The target was the acyl carrier protein of Phaeodactylum tricornutum.

Target sequence: MKDNFTRLQSIVGKQLGIDPSKVKLESDFGRELGADSLDVVELVMAIEDEFEVNIEDQSASQIATVQDVLNYLERN

Starting nanobody (VHH), numbered sequentially along the chain: QLQLVESGGGLVQAGGSLRLSCTASGSASKMGWFRQGPGKEREFVAVIRLKRNKTYYVDSVKGRFTISRDNAKNTLYLQMNSLKSEDTAVYYCAASREILEPYDYWGKGTRVTVSS

Folding the sequences together gives this model.
Amino acid sequence: MKDNFTRLQSIVGKQLGIDPSKVKLESDFGRELGADSLDVVELVMAIEDEFEVNIEDQSASQIATVQDVLNYLERN
Amino acid sequence: QLQLVESGGGLVQAGGSLRLSCTASGSASKMGWFRQGPGKEREFVAVIRLKRNKTYYVDSVKGRFTISRDNAKNTLYLQMNSLKSEDTAVYYCAASREILEPYDYWGKGTRVTVSS
């Protein structure tokens, strides 16, 4: 049974073409992992699909790191 | 095979409006509009996740462009308002059958020219 962090590492790794084990809680999607604006949109879609949530634009704009996504999932 | 056909491009003055259409020959999980300006790389404009009817936009078009879908006609639209010269590009319709996959199906594009 995988926890949310492990599931998120897999999603981010696949979308950005990086080894999931290199994705850390503090990893910044744009500055550290190289995500462009489409990558961020695609990541949001994948997260919504995996965790069955809806991430509004306002919430998505406040997400910069893997930890930010986990915090969002905990509240919702 | 998913085939995509764009239409609605043309010449329009700055500040004007234009609506692009894309008719699809089959189903997709996500569809979107991308554009390539002269001498530039292709960029994302707007995408829609079809099952949830959820839309996503690049910041430069937010508030001016609206992506929408007519399910009965299997047609994707891009309503472009308050057009600017930097919106001049070939606009491509694109689709993927799977949310987690890249956009593998592309139309041939429709040209939009915004004149001053």

All structures and binding effects described here were inferred by computation, not observed.

The first step was Glu101Asp, at a binder residue with no steady target contact. The replacement was predicted to be tolerated, without gain, and the starting design remained the incumbent. The shorter aspartate made no lasting contact either.

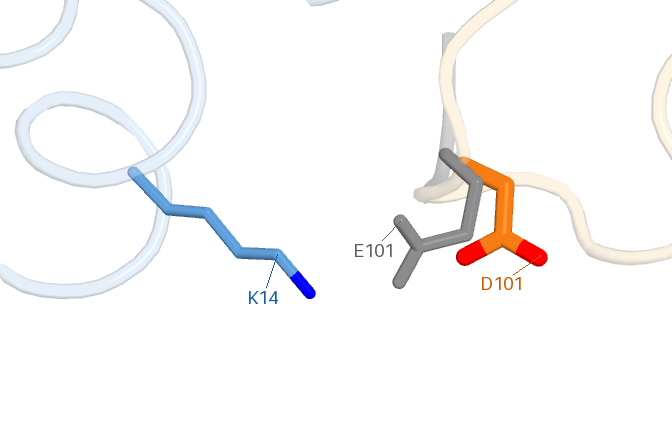
Glu101Asp is shown near target Lys14, with the old side chain gray, the new one orange and the target blue. Throughout, dashed lines are the polar contacts of just the one model drawn; some don't hold up in repeat predictions, and the text doesn't count them.

Leu100Lys replaced a leucine that rested against target Ala46. Predicted affinity was higher, and the variant became the incumbent. The lysine still touched Ala46, formed salt bridges with target Asp49 and Glu50, and hydrogen-bonded through its backbone to target Gln15. Pairing a positive charge with this acidic patch probably contributed.

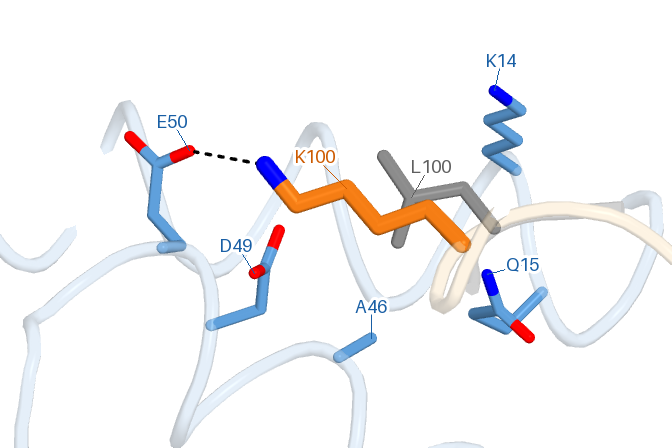
Leu100Lys is shown with target Gln15, Ala46, Asp49 and Glu50.

Tyr103Lys removed a tyrosine that lay against target Glu42 and hydrogen-bonded to it. This was predicted to be severely damaging and was rejected. No reliable binding pose emerged, suggesting that a complementary charge could not substitute for the ring and its hydroxyl.

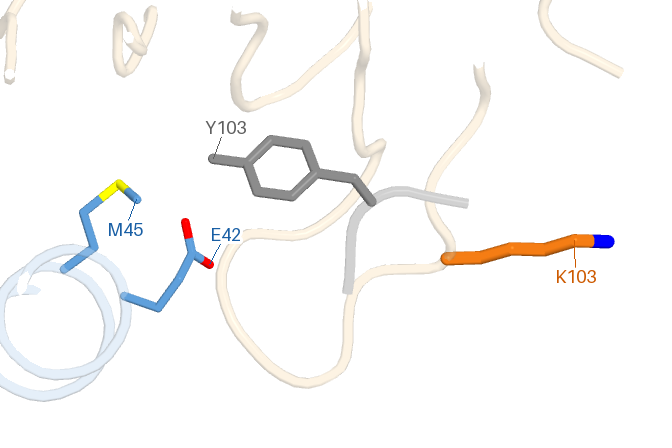
Tyr103Lys is overlaid on the incumbent's pose beside target Glu42 and Met45.

Next came Arg49Asn + Lys54Arg + Lys100Leu. Binder Arg49 had formed salt bridges with target Glu48 and Asp49, and binder Lys100 with target Asp49 and Glu50, while binder Lys54 had engaged target Glu48, Asn54 and Ile55. The modelled interface improved, and all three replacements were carried forward.

The new Asn49 lay against target Met45, Arg54 paired with target Glu56 as well as Glu48, and the restored Leu100 touched target Lys14. Binder Lys51 took up a salt bridge with target Asp49. Arginine's broad charged group may have suited the neighbouring glutamates, but no single replacement could be credited.

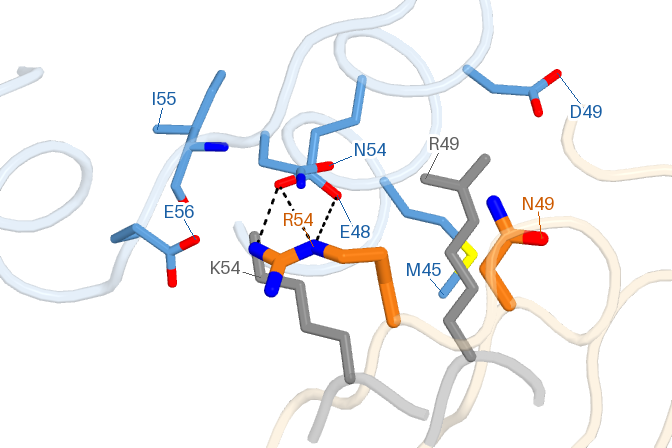
Arg49Asn + Lys54Arg is shown with target Met45, Glu48, Asp49, Asn54 and Glu56.

Ile48Tyr + Arg52Tyr + Tyr103Arg altered an isoleucine that grazed target Met45, an arginine that contacted target Glu48 and the Glu52 to Asn54 loop, and the tyrosine on target Glu42. The combination was expected to hurt greatly and was discarded. The binder could not be placed with confidence. Losing the arginine and tyrosine contacts was a plausible cause.

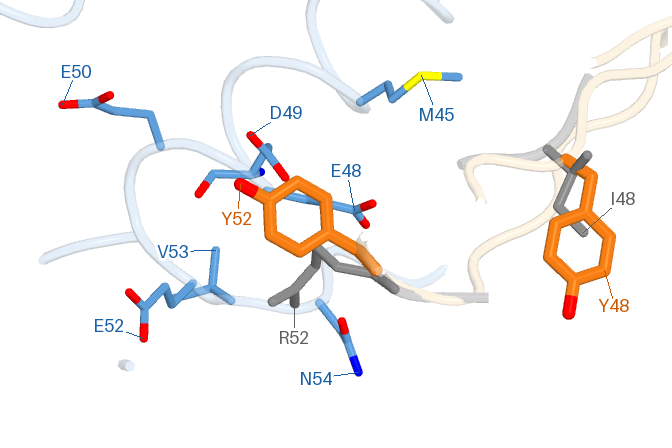
Ile48Tyr + Arg52Tyr is overlaid on the incumbent's pose near target Met45, Glu48, Glu52, Val53 and Asn54.

In Tyr56Leu + Ile99Val + Tyr103Thr, all the original residues faced a target helix. Binder Tyr56 covered target Val41 and Met45 and hydrogen-bonded to Glu48, Ile99 touched target Met45, Ala46 and Asp49, and Tyr103 held target Glu42. Predicted affinity was lower, so the incumbent stood. The leucine retained only Met45, the valine lost Ala46, and the threonine hydrogen-bonded to Glu42 without packing against it. The smaller side chains probably covered the helix less well.

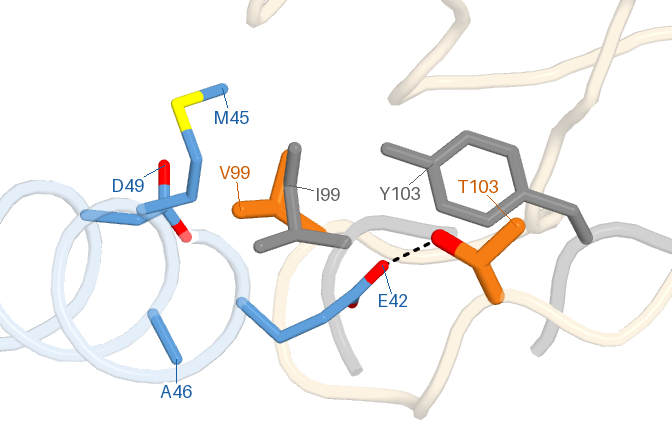
Ile99Val + Tyr103Thr is shown with target Glu42, Met45, Ala46 and Asp49.

Asp104Ser removed a charge that had no stable partner on the target. Predicted affinity was essentially unchanged, and the incumbent was kept. The serine likewise stayed out of contact.

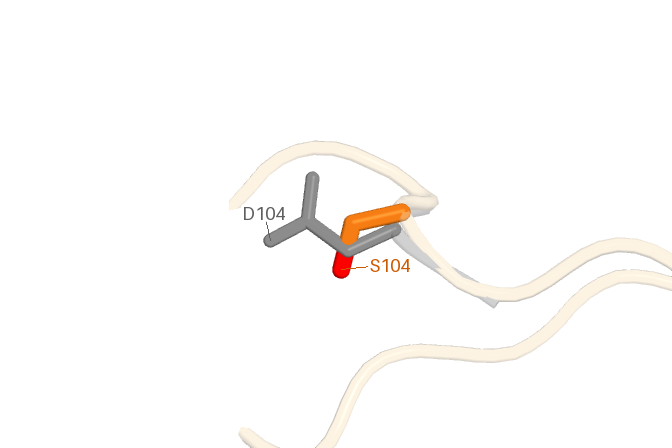
Asp104Ser is shown with no target residue close enough to draw.

Asn49Lys + Arg52His + Arg54His changed the asparagine on target Met45 and both arginines that reached the target's Glu52 to Glu56 loop. The modelled interface deteriorated sharply, and the variant was dropped. Although the lysine paired with target Glu48 and Asp49, binder His52 made no steady contact and His54 formed no salt bridges. Histidine, shorter and mostly uncharged, seemed a poor substitute for arginine on this acidic surface.

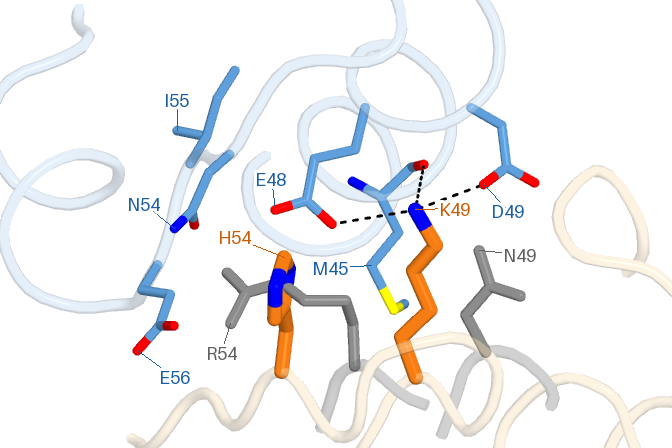
Asn49Lys + Arg54His is shown with target Met45, Glu48, Asp49, Asn54 and Glu56.

Ile99Leu rearranged the side chain lying on target Met45, Ala46 and Asp49. It was predicted to be tolerated but did not displace the incumbent. Leucine kept Met45 and Asp49, apparently enough to do the same job.

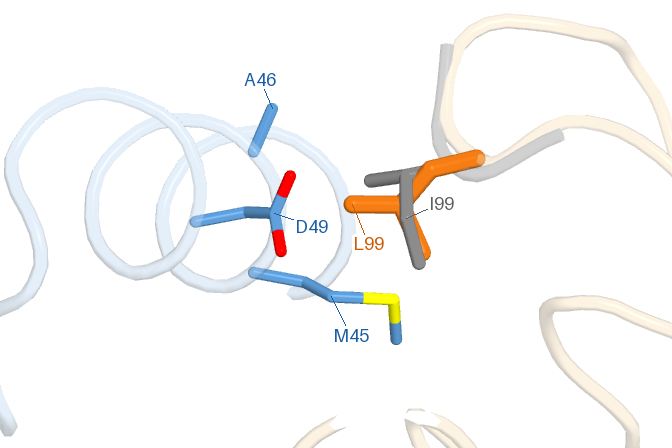
Ile99Leu is shown with target Met45, Ala46 and Asp49.

Asn49Leu + Arg54Lys + Ile99Leu combined that replacement with changes to the asparagine on target Met45 and the arginine bridging target Glu48 and Glu56. The set was predicted to destabilize the complex strongly and was rejected. Binder Leu49 still touched Met45, but Lys54 lacked the bonds to target Glu56 and the Ile55 backbone, and binder Arg52 lost its hydrogen bond to target Asn54. Because Ile99Leu alone had been neutral, suspicion fell on the other two replacements.

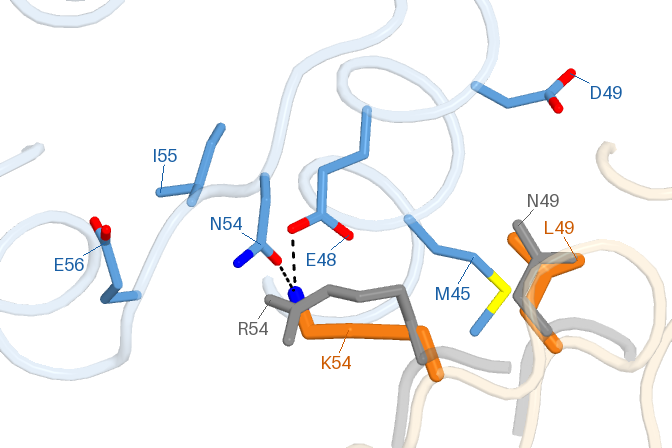
Asn49Leu + Arg54Lys is shown with target Met45, Glu48, Asn54, Ile55 and Glu56.

Ser96Ala trimmed a serine that made no persistent target contact. It was expected neither to help nor to hurt, and was not retained. Alanine also found no partner. A salt bridge between binder Glu101 and target Lys14 disappeared, seemingly at little cost.

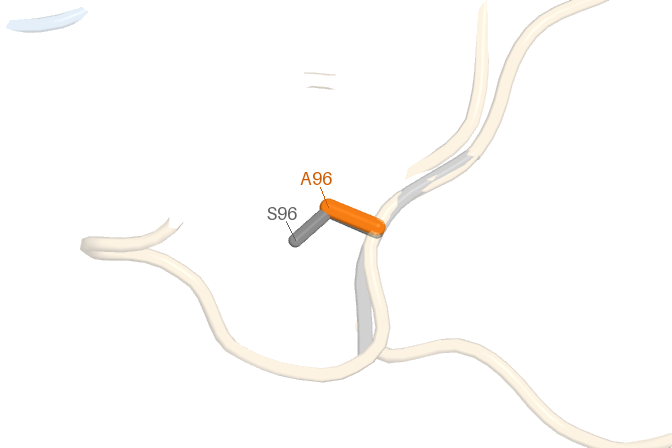
Ser96Ala is shown with no target residue within drawing range.

Arg52Lys + Arg97Gln + Ile99Leu changed the arginine bonded to target Val53 and Asn54, another without steady contacts, and the isoleucine on the target helix. This step was predicted to be damaging, and the incumbent stayed. The lysine preserved hydrogen bonds to the loop but no longer packed against target Glu48 or Glu52, while binder residues 30, 49 and 99 all lost touch with target Met45. Looser packing may have been responsible.

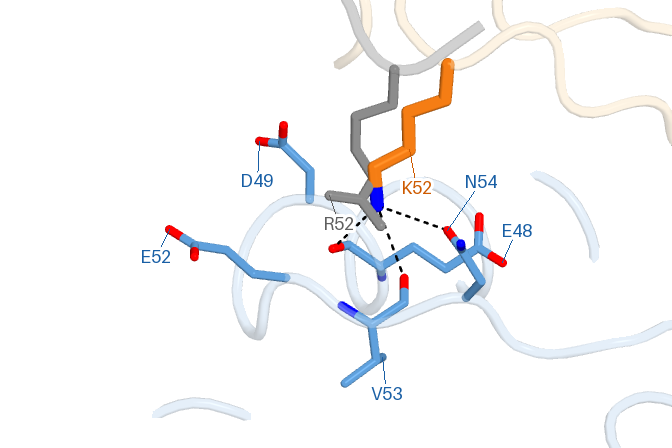
Arg52Lys is shown with target Glu48, Glu52, Val53 and Asn54.

Ser29Tyr enlarged a residue that had no regular contact with the target. The replacement was predicted to stabilize the complex and entered the incumbent. The tyrosine lay against target Asp49 and hydrogen-bonded to it. Binder Asn49 also gained a hydrogen bond to that aspartate, and binder Leu100 reached target Ile11 and Ala46. The larger side chain probably spanned a gap that serine could not.

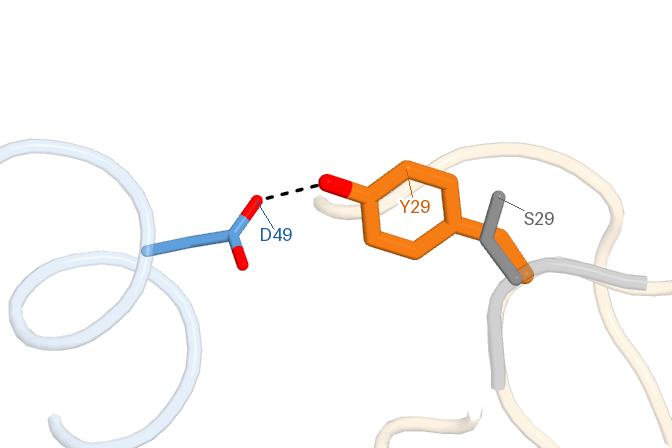
Ser29Tyr is shown with target Asp49.

Arg52Phe replaced the arginine that now touched target Asp49 and Glu52 and hydrogen-bonded to target Asn54 and the Val53 backbone. Predicted affinity was far lower, so arginine stayed. Phenylalanine kept only the Asp49 contact, and binder Arg54 lost its salt bridge to target Glu56. The loop appeared to need hydrogen-bond donors, which a phenyl ring lacks.

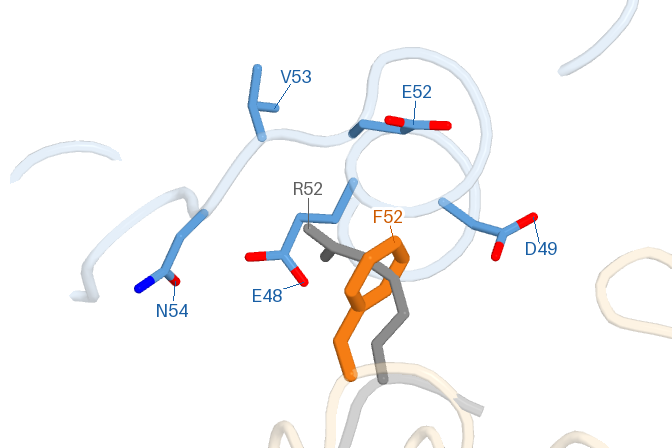
Arg52Phe is shown with target Asp49, Glu52, Val53 and Asn54.

Tyr56Pro removed the ring covering target Val41, Met45 and Glu48. It was expected to hurt badly and was not kept. Proline touched Val41 and Met45 but lost both the packing and the hydrogen bond at Glu48. That loss, perhaps with backbone strain from proline, was the likely reason.

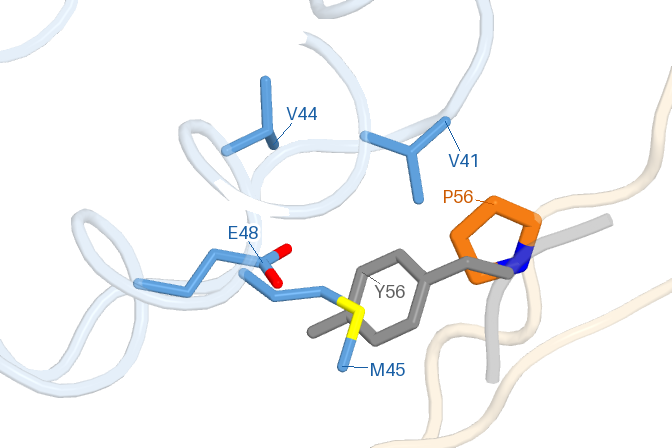
Tyr56Pro is shown with target Val41, Val44, Met45 and Glu48.

Tyr29Ser + Lys30Arg + Arg52Pro altered the tyrosine on target Asp49, a lysine that paired with target Glu42 and touched Met45, and the arginine on the target loop. The step was predicted to be highly damaging and was discarded. No dependable pose remained to explain why, although proline could not have supplied the arginine's side-chain hydrogen bonds.

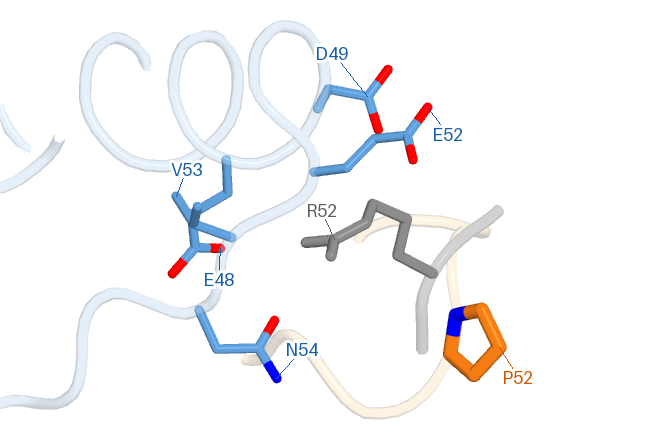
Arg52Pro is overlaid on the incumbent's pose near target Asp49, Glu52, Val53 and Asn54.

Ile99Leu was then tried with binder Tyr29 present, the isoleucine still touching target Met45, Ala46 and Asp49. Predicted affinity hardly moved, and isoleucine was retained. Leucine again gave up only Ala46, suggesting that this contact was dispensable.

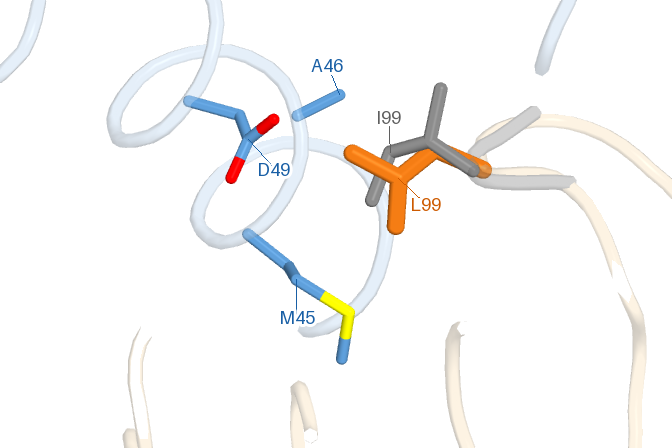
Ile99Leu is shown beside target Met45, Ala46 and Asp49.

The best design overall carried Ser29Tyr + Arg49Asn + Lys54Arg. Its interface was modelled with confidence, and its predicted affinity was far higher than that of the starting nanobody.

Final sequence: QLQLVESGGGLVQAGGSLRLSCTASGSAYKMGWFRQGPGKEREFVAVINLKRNRTYYVDSVKGRFTISRDNAKNTLYLQMNSLKSEDTAVYYCAASREILEPYDYWGKGTRVTVSS

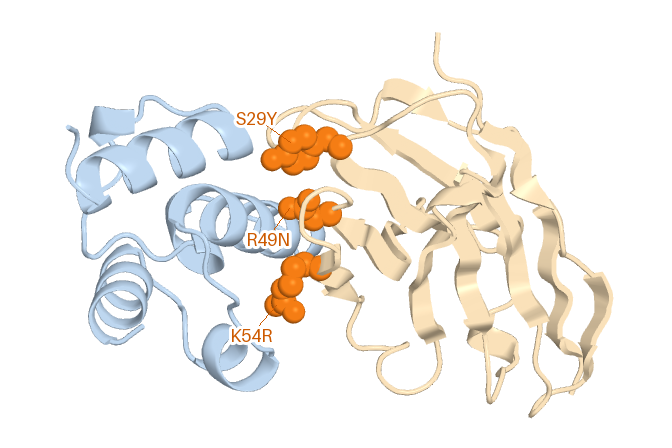
The final complex is shown with the target pale blue, the binder pale orange and the side chains that differ from the start as orange spheres.

The predictions favored a binder that covered the target's exposed nonpolar residues and met the surrounding acids with positive charges and hydrogen-bond donors. Binder Phe34, Phe44 and Val47, which were never varied, covered target Leu38, Val41 and Met45, and either isoleucine or leucine served at binder position 99. Tyrosines were favored at binder positions 29, 56 and 103, where they combined packing with hydrogen bonds to target Asp49, Glu48 and Glu42, respectively.

Along the target loop, the predictions favored arginine at binder position 52 for hydrogen bonding. Arginine at 54, bridging target Glu48 and Glu56, and asparagine at 49 were supported only by combined replacements. At binder position 100, lysine was preferred when tested alone, although the best design carried leucine.

The changes to avoid were phenylalanine at binder position 52, proline at 56 and lysine at 103, and every combination that removed Arg52 or Arg54 also lowered predicted affinity. Small replacements at binder positions 96, 101 and 104 offered no predicted gain.